# Side-chain swaps in a nanobody against a bacterial pathogenicity locus protein

The target, a bacterial pathogenicity locus protein: MSDLQKIPGIGKSIEQDLFHIGINCIDDLKGKDPELLFIKSCDYKGYQEDRCLLYVFRLAVYYAENEKRDSNKLKWWYWKDYE

The starting nanobody, numbered sequentially along its chain: EVQLVESGGGLVQPGGSLRLSCAASGRTLSTSTSAWYRQAPGKGRELVAGISSGGRTLYADSVKGRFTISRDNAKNTLYLQMNSLRPEDTAVYYCAALFPRGLGDDTGISGAFLYWGQGTLVTVSS

The predicted pose of the binder on its target:
């Protein structure tokens, strides 16, 4: 069992999505671009995934890259589009 | 209304080069992830290259070192420079973009989709 499920919003299904695109642990998320992770996941599955997965990937990269974390940023809806 | 229009496809000999363009309107490419996909006859669609809003890139292994994705933010245009073309590169090439939610689009759960162009045909044949 990887440490990926420590990230809020990541359960077994999303953990498997990350495994399929080469992310096996939290450390593998450092330096990754969540938008590129999302398009890789869509490509692997052969269909466009729900955009909420992109928001979870944004949270996941933030989680991996920051030792001190803002509790508001640990909610996937914080990472929805706002432009 | 969001539109992605590909151009630059054509017939080219093996070893040749082509540059594909994807002009975007209605939304700004600089704030979104854009990608090139391709679909060969009788095959599924595959990701060729992607470029994030922050400018990071990825490439399919089959095209690394031969293809270069780039974006001109002033022209709101995505490019794919294809060098050392091979017959197996023959496909319809599609531009795609993950546009942020538009003004007033506040569903909060699932607000935007991967937008697709109509495709441009690249044929690599002697």
């Amino acid at each position: 069992m990887s440490d990926l499920q420590k990230i809020p919003g990541i359960g077994k299904s999303i953990e498997q999505d990350l495994f399929h695109i080469g992310i096996n642990c939290i450390d593998d998320l450092k330096g990754k671009d969540p938008e590129l992770l999302f398009i890789k996941s869509c490509d692997y599955k052969g269909y466009q995934e729900d955009r909420c997965l992109l928001y979870v990937f944004r949270l996941a990269v933030y989680y991996a890259e920051n030792e001190k974390r803002d509790s508001n940023k640990l909610k996937w809806w914080y990472w929805k589009d706002y432009e | 209304e969001v539109q992605l229009v590909e151009s630059g496809g054509g017939l080219v000999q093996p070893g040749g080069s082509l540059r594909l363009s994807c002009a975007a309107s209605g939304r700004t490419l600089s704030t979104s992830t854009s990608a090139w996909y391709r679909q060969a006859p009788g095959k599924g669609r595959e990701l060729v290259a992607g470029i994030s809003s922050g400018g990071r890139t990825l490439y399919a292994d089959s095209v690394k070192g031969r293809f270069t994705i780039s974006r001109d933010n002033a022209k709101n245009t995505l490019y794919l420079q294809m060098n050392s073309l091979r017959p197996e590169d023959t496909a319809v090439y599609y531009c795609a973009a993950l546009f942020p939610r538009g003004l007033g689009d506040d569903t909060g759960i699932s607000g935007a989709f991967l937008y697709w162009g109509q495709g441009t045909l690249v044929t690599v044949s002697s």

Every structure and outcome here reflects how a prediction model sees the interface, and none comes from a laboratory measurement.

1. S53→N, in the binder's CDR2, ranks lower than the starting design. The serine only grazes target E35, and with asparagine the binder has no reliably predicted position on the target. Both side chains are polar and neutral, so the extra bulk of the amide may be the difficulty. The starting design remains the baseline, the best design so far and the one that receives the next swap.

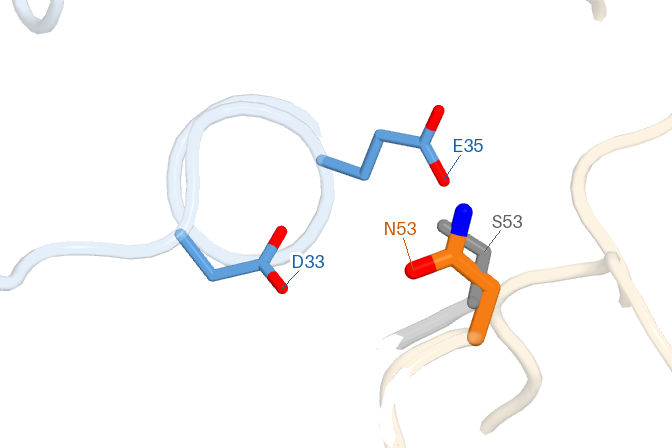
Binder S53→N with target D33 and E35, showing the old side chain in gray, the new one in orange and target residues in blue. Dashes in these pictures mark polar contacts in a single prediction; the text goes by what most predictions agree on, which may be fewer bonds.

2. With T33→S + S52→T, predicted affinity falls. In the baseline, T33 of CDR1 rests against target E35 and I39, while S52 of CDR2 hydrogen-bonds to target D33 and lies against D33 and L36. The swaps remove a methyl group from one site and add one at the other. The variant's placement is too uncertain to show which matters, and neither is kept.

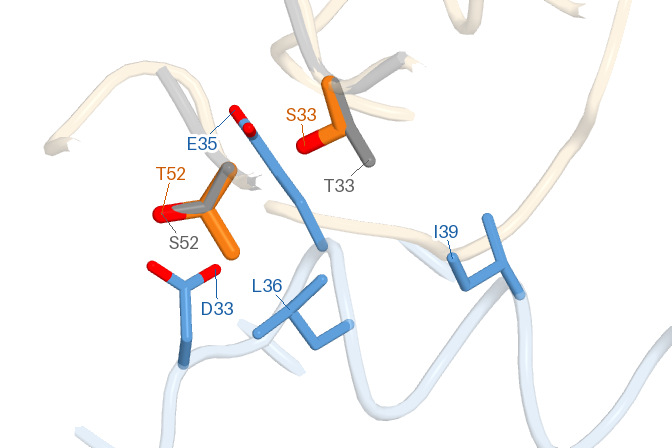
Binder T33→S + S52→T laid onto the baseline pose, with target D33, E35, L36 and I39.

3. S53→D + S110→Y also ranks below the baseline and is dropped. Binder S53 lightly touches target E35, and S110 in CDR3 brushes target D50 and R51. No dependable pose emerges for the variant. Aspartate could repel the nearby glutamate, or tyrosine could crowd its neighbors, but the paired swaps cannot separate these possibilities.

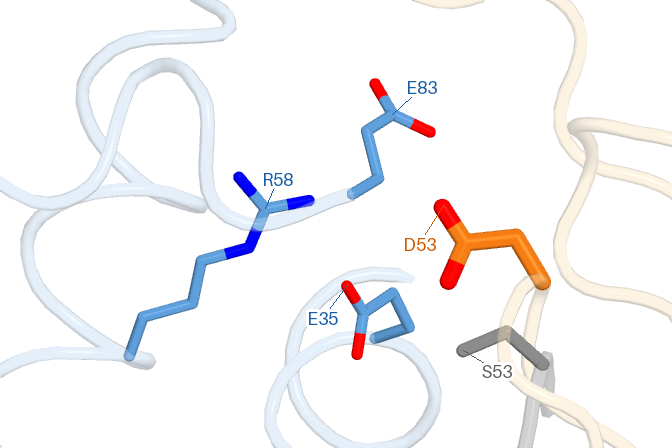
The S53→D + S110→Y variant, with target E35, R58 and E83.

4. G108→T, in CDR3, leaves the ranking about where it was. Neither glycine nor threonine makes a lasting contact with the target. This point in the loop seems to accept a small branched side chain without profiting from it, and the baseline keeps G108.

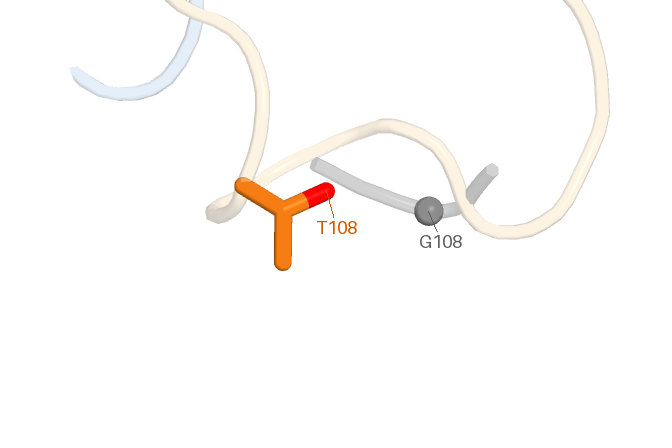
Binder G108→T, with the old binder laid onto the new pose and no target residue close enough to draw.

5. Predicted affinity rises with G102→L in CDR3. The glycine has no consistent target contact, whereas leucine just reaches target Y82 and E83. Elsewhere, binder L58 gains packing against target I39, and binder R101 against target R51. Since leucine's own contact is so light, part of the benefit may come from restraining a flexible loop and positioning its neighbors. This variant becomes the baseline.

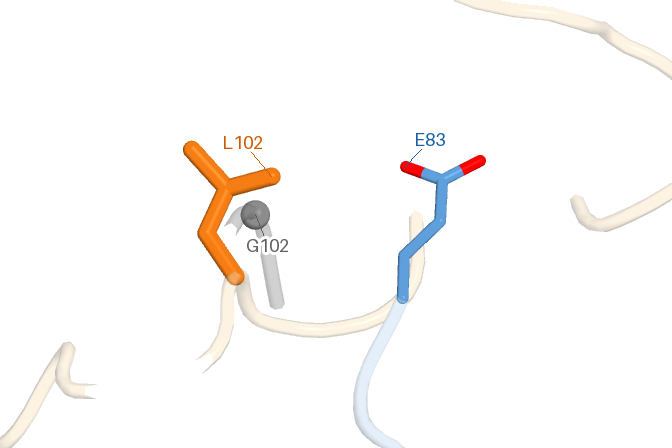
Binder G102→L beside target E83.

6. T28→S, in CDR1, makes little difference to the ranking. Threonine and serine both skim target E83, so the methyl group that distinguishes them appears to do little at this edge of the interface. The baseline retains T28.

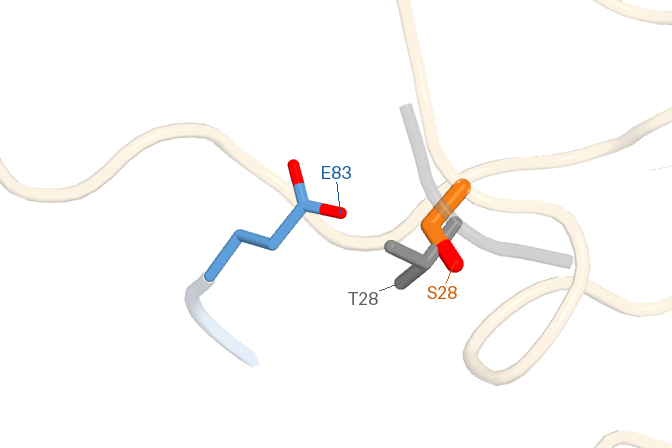
Binder T28→S beside target E83.

7. F113→L, in CDR3, ranks far lower. The phenylalanine makes only a glancing contact with target Q48, yet the leucine variant cannot be placed on the target with confidence. So light a contact does not explain so large a drop. The baseline is unchanged.

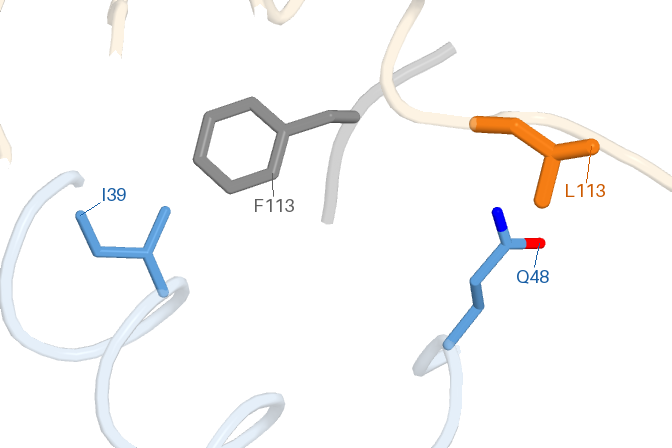
Binder F113→L laid onto the baseline pose, with target I39 and Q48.

8. P100→I + S110→E, both in CDR3, sends predicted affinity sharply down. Binder P100 nestles against target D81, Y82 and E83, while binder S110 brushes target D50 and R51. The variant has no trustworthy pose. Losing proline's rigid ring could loosen the loop where it meets the target's C-terminal end, and glutamate could sit poorly near target D50. Neither swap is tested alone, and both are discarded.

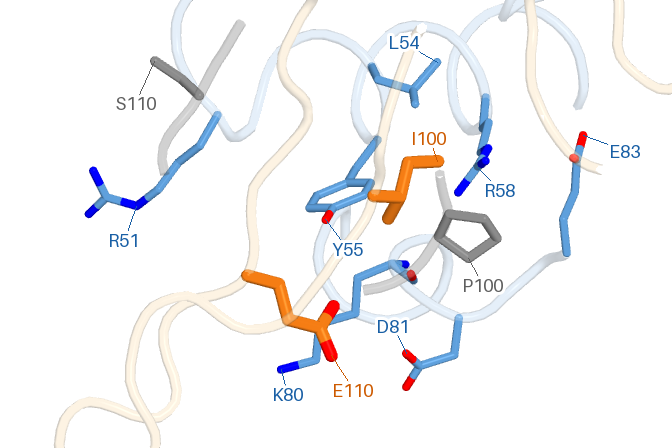
The P100→I + S110→E variant, with target R51, L54, Y55, R58, K80, D81 and E83.

9. L102→N ranks lower than the baseline. Asparagine gives up leucine's light touch on target Y82 and E83, and the binder shifts. In the new pose, binder A112 makes a backbone hydrogen bond to target D81 and binder F113 leans on target Q48, but new contacts alone do not guarantee a higher rank. Leucine outranks both glycine and asparagine here, which suggests that a nonpolar side chain suits the position. L102 stays.

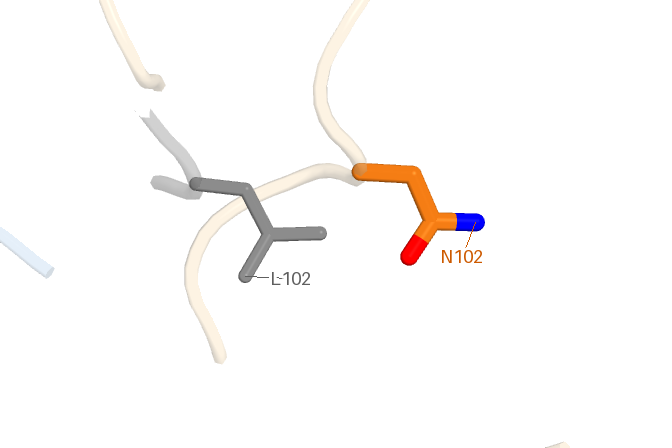
Binder L102→N, with the old binder laid onto the new pose and no target residue within drawing range.

10. For T33→Y + S110→L, the fall in predicted affinity is large. In the current baseline, binder T33 hydrogen-bonds to target E35 and fits against E35 and I39, while binder S110 still only skims target D50 and R51. The variant's position is unresolved. A tyrosine ring may be too big for the threonine's place, although every variant that alters S110 also ranks lower, so the cause remains open. Neither swap is carried forward.

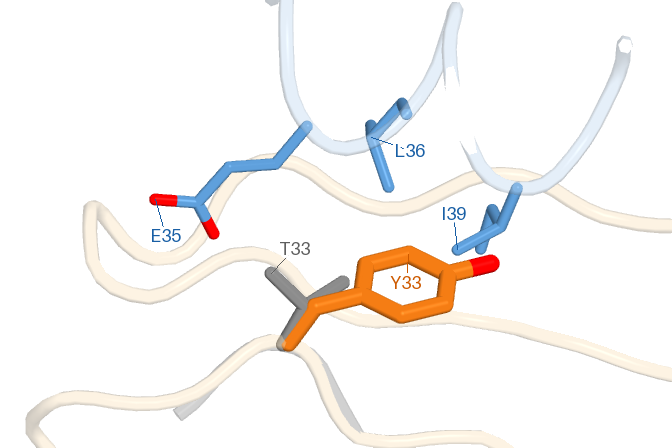
Binder T33→Y laid onto the baseline pose, with target E35, L36 and I39.

11. L58→K, in CDR2, ranks far below the baseline. The leucine covers target L36 and I39, a hydrophobic patch on a helix, and the lysine variant yields no convincing pose. A likely reason is that lysine matches this patch less well in shape and brings a charge that is costly to remove from water. The baseline keeps L58.

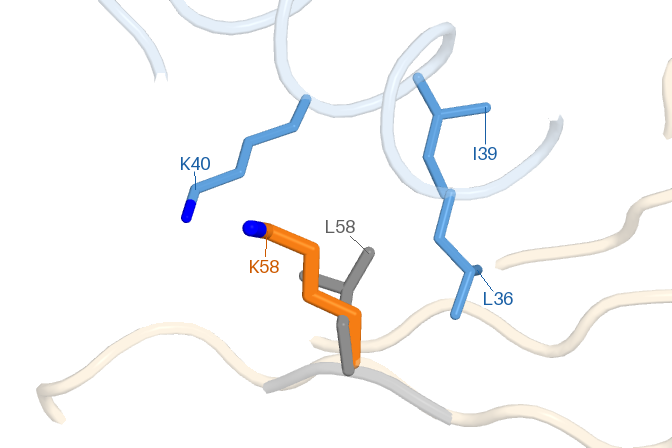
Binder L58→K laid onto the baseline pose, with target L36, I39 and K40.

12. Predicted affinity falls steeply with F99→I in CDR3. Binder F99 hydrogen-bonds to target R51 through its backbone, which isoleucine could in principle do too, yet the variant has no reliable placement. The contact alone does not account for this. Perhaps the aromatic ring supports the loop's shape in a way that a beta-branched side chain cannot. F99 is retained.

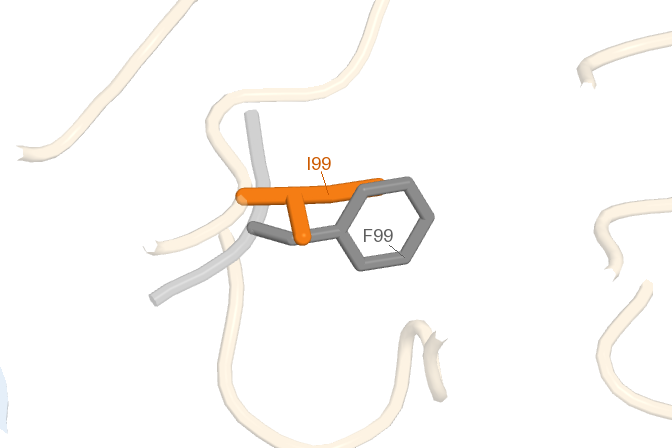
Binder F99→I, with no target residue near enough to be shown.

13. L103→K + F113→L, both in CDR3, ranks higher and becomes the baseline. Binder L103 lies against target Y82, whereas K103 forms a backbone-to-backbone hydrogen bond with target E83. Binder L113 grazes target Q48 just as phenylalanine does. Its neighbors A112 and L114 gain backbone hydrogen bonds to target Q48, while binder R101 loses its packing against target R51. Because F113→L alone ranks far lower in variant 7, adding K103 evidently changes the result, though whether lysine would help alone is untested. A swap's effect can depend strongly on the rest of its loop.

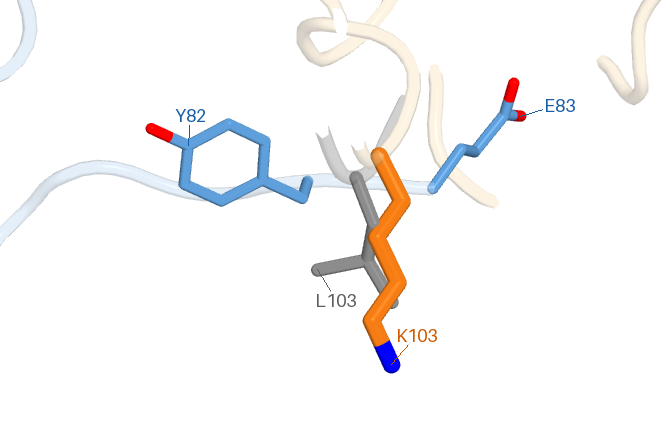
Binder L103→K with target Y82 and E83.

14. S53→E ranks far lower and is set aside. In this baseline, binder S53 hydrogen-bonds to target E35 through both its backbone and its side chain. Glutamate holds no steady contact, and the pose moves. CDR1 suffers too, losing the R27 salt bridge and T31 hydrogen bond to target E83, along with the T33 hydrogen bond to target E35. Repulsion between the glutamates is plausible, but neutral asparagine also ranks lower here, so serine's small size and hydroxyl probably matter as well.

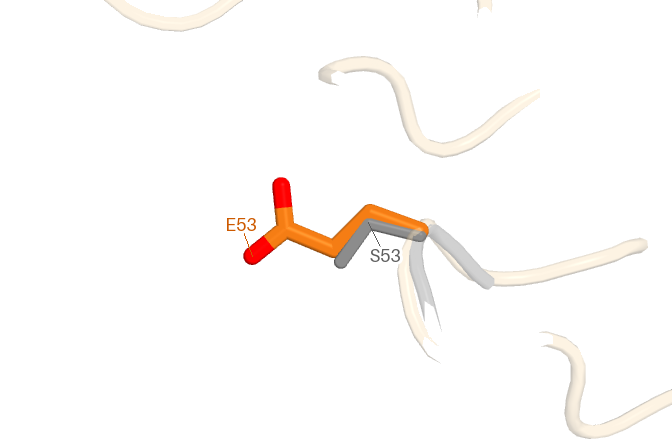
Binder S53→E, with the old binder laid onto the new pose and no target residue close enough to appear.

15. With L114→D, in CDR3, predicted affinity rises. The leucine rests against target Q48 and makes a backbone hydrogen bond to it, while aspartate instead forms a salt bridge with target R51. Binder L98 and R101 now also press against that arginine, which brings two positive charges close together. The aspartate may help offset their repulsion. These gains appear to outweigh the loss of packing between binder L58 and target K40, and of the backbone bond from binder A112 to target Q48. D114 joins the baseline.

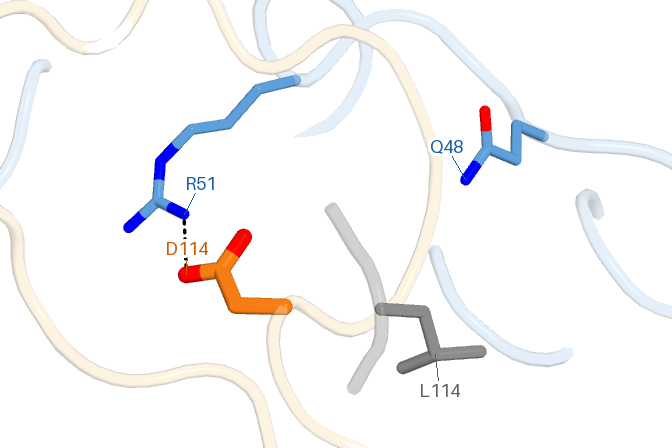
Binder L114→D with target Q48 and R51.

16. T33→A ranks about level with the baseline. Alanine still touches target E35 but lacks threonine's hydrogen bond to it and its contact with target I39. Binder T31 also loses its hydrogen bond to target E83, and binder S52 and L58 lose packing against target E35 and I39, respectively. The steady ranking is hard to explain from these losses, and it suggests that the hydroxyl at position 33 is dispensable. The swap is not adopted.

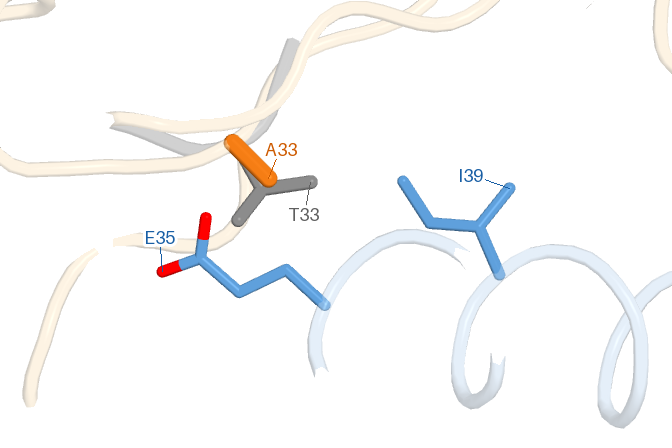
Binder T33→A with target E35 and I39.

17. Predicted affinity holds roughly steady with G50→V in CDR2. Glycine scarcely reaches target L36 and I39, whereas valine sits against both, and binder L113 also gains contact with target I39. In exchange, binder L58 loses target I39, and the binder's framework residue L47 loses its backbone hydrogen bond to target D43. Filling this space seems to redistribute contacts without a net benefit, so G50 stays.

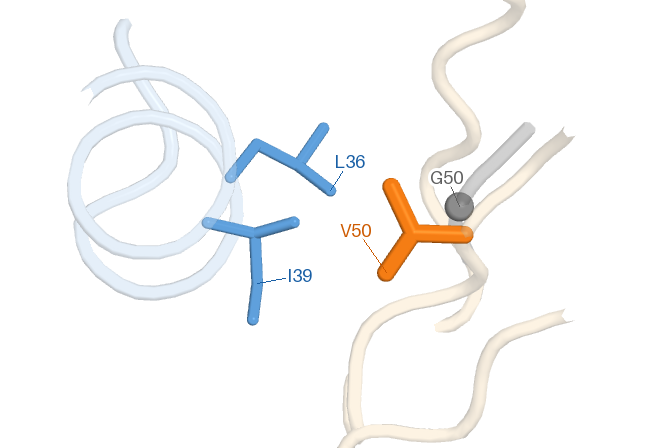
Binder G50→V with target L36 and I39.

The best design overall is variant 15, which carries G102→L + L103→K + F113→L + L114→D, all in CDR3. It ranks far higher than the start, and its interface is predicted with moderate confidence.

Its sequence: EVQLVESGGGLVQPGGSLRLSCAASGRTLSTSTSAWYRQAPGKGRELVAGISSGGRTLYADSVKGRFTISRDNAKNTLYLQMNSLRPEDTAVYYCAALFPRLKGDDTGISGALDYWGQGTLVTVSS

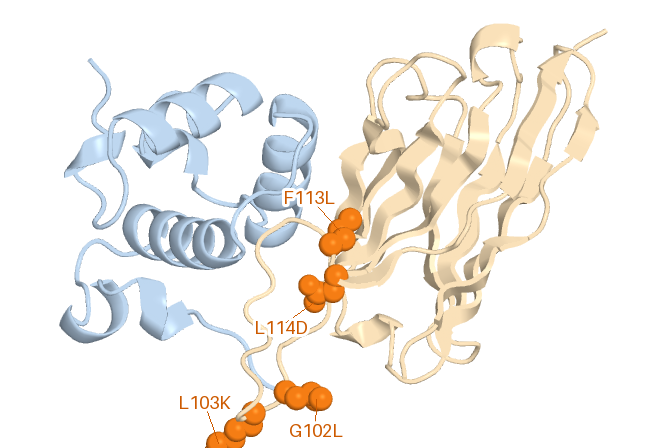
The whole final complex, with the target in pale blue, the binder in pale orange and the side chains that differ from the start as orange spheres.

The predictions favor a binder that meets the target helix bearing L36, F38 and I39 with nonpolar side chains. Binder L47, L58 and L98 supply these, and binder A112 covers target C42. Beside that patch, small polar residues suit the acidic surface: binder S52 hydrogen-bonds to target D33, and binder S53 and T33 to target E35. Serine is preferred at binder position 53, while position 33 also tolerates alanine.

At target R51, the predictions favor an acidic partner at binder position 114, alongside packing from binder L98 and R101 and a backbone bond from binder F99. The target's tail, D81 to E83, is held by P100 and R101 of CDR3 and by R27 and T31 of CDR1. Backbone bonds, including one from binder G111 to target E49, suggest that the shape of CDR3 matters along with its chemistry. The favored loop keeps aromatic F99 and has nonpolar L102, with K103 accompanying L113.

On the binder, the predictions argue against lysine at 58, larger or acidic residues at 53, isoleucine at 99, asparagine at 102, and L113 without K103. Replacing P100 or S110, putting serine or tyrosine at 33, and putting threonine at 52 also call for caution, although those swaps are assessed only in pairs.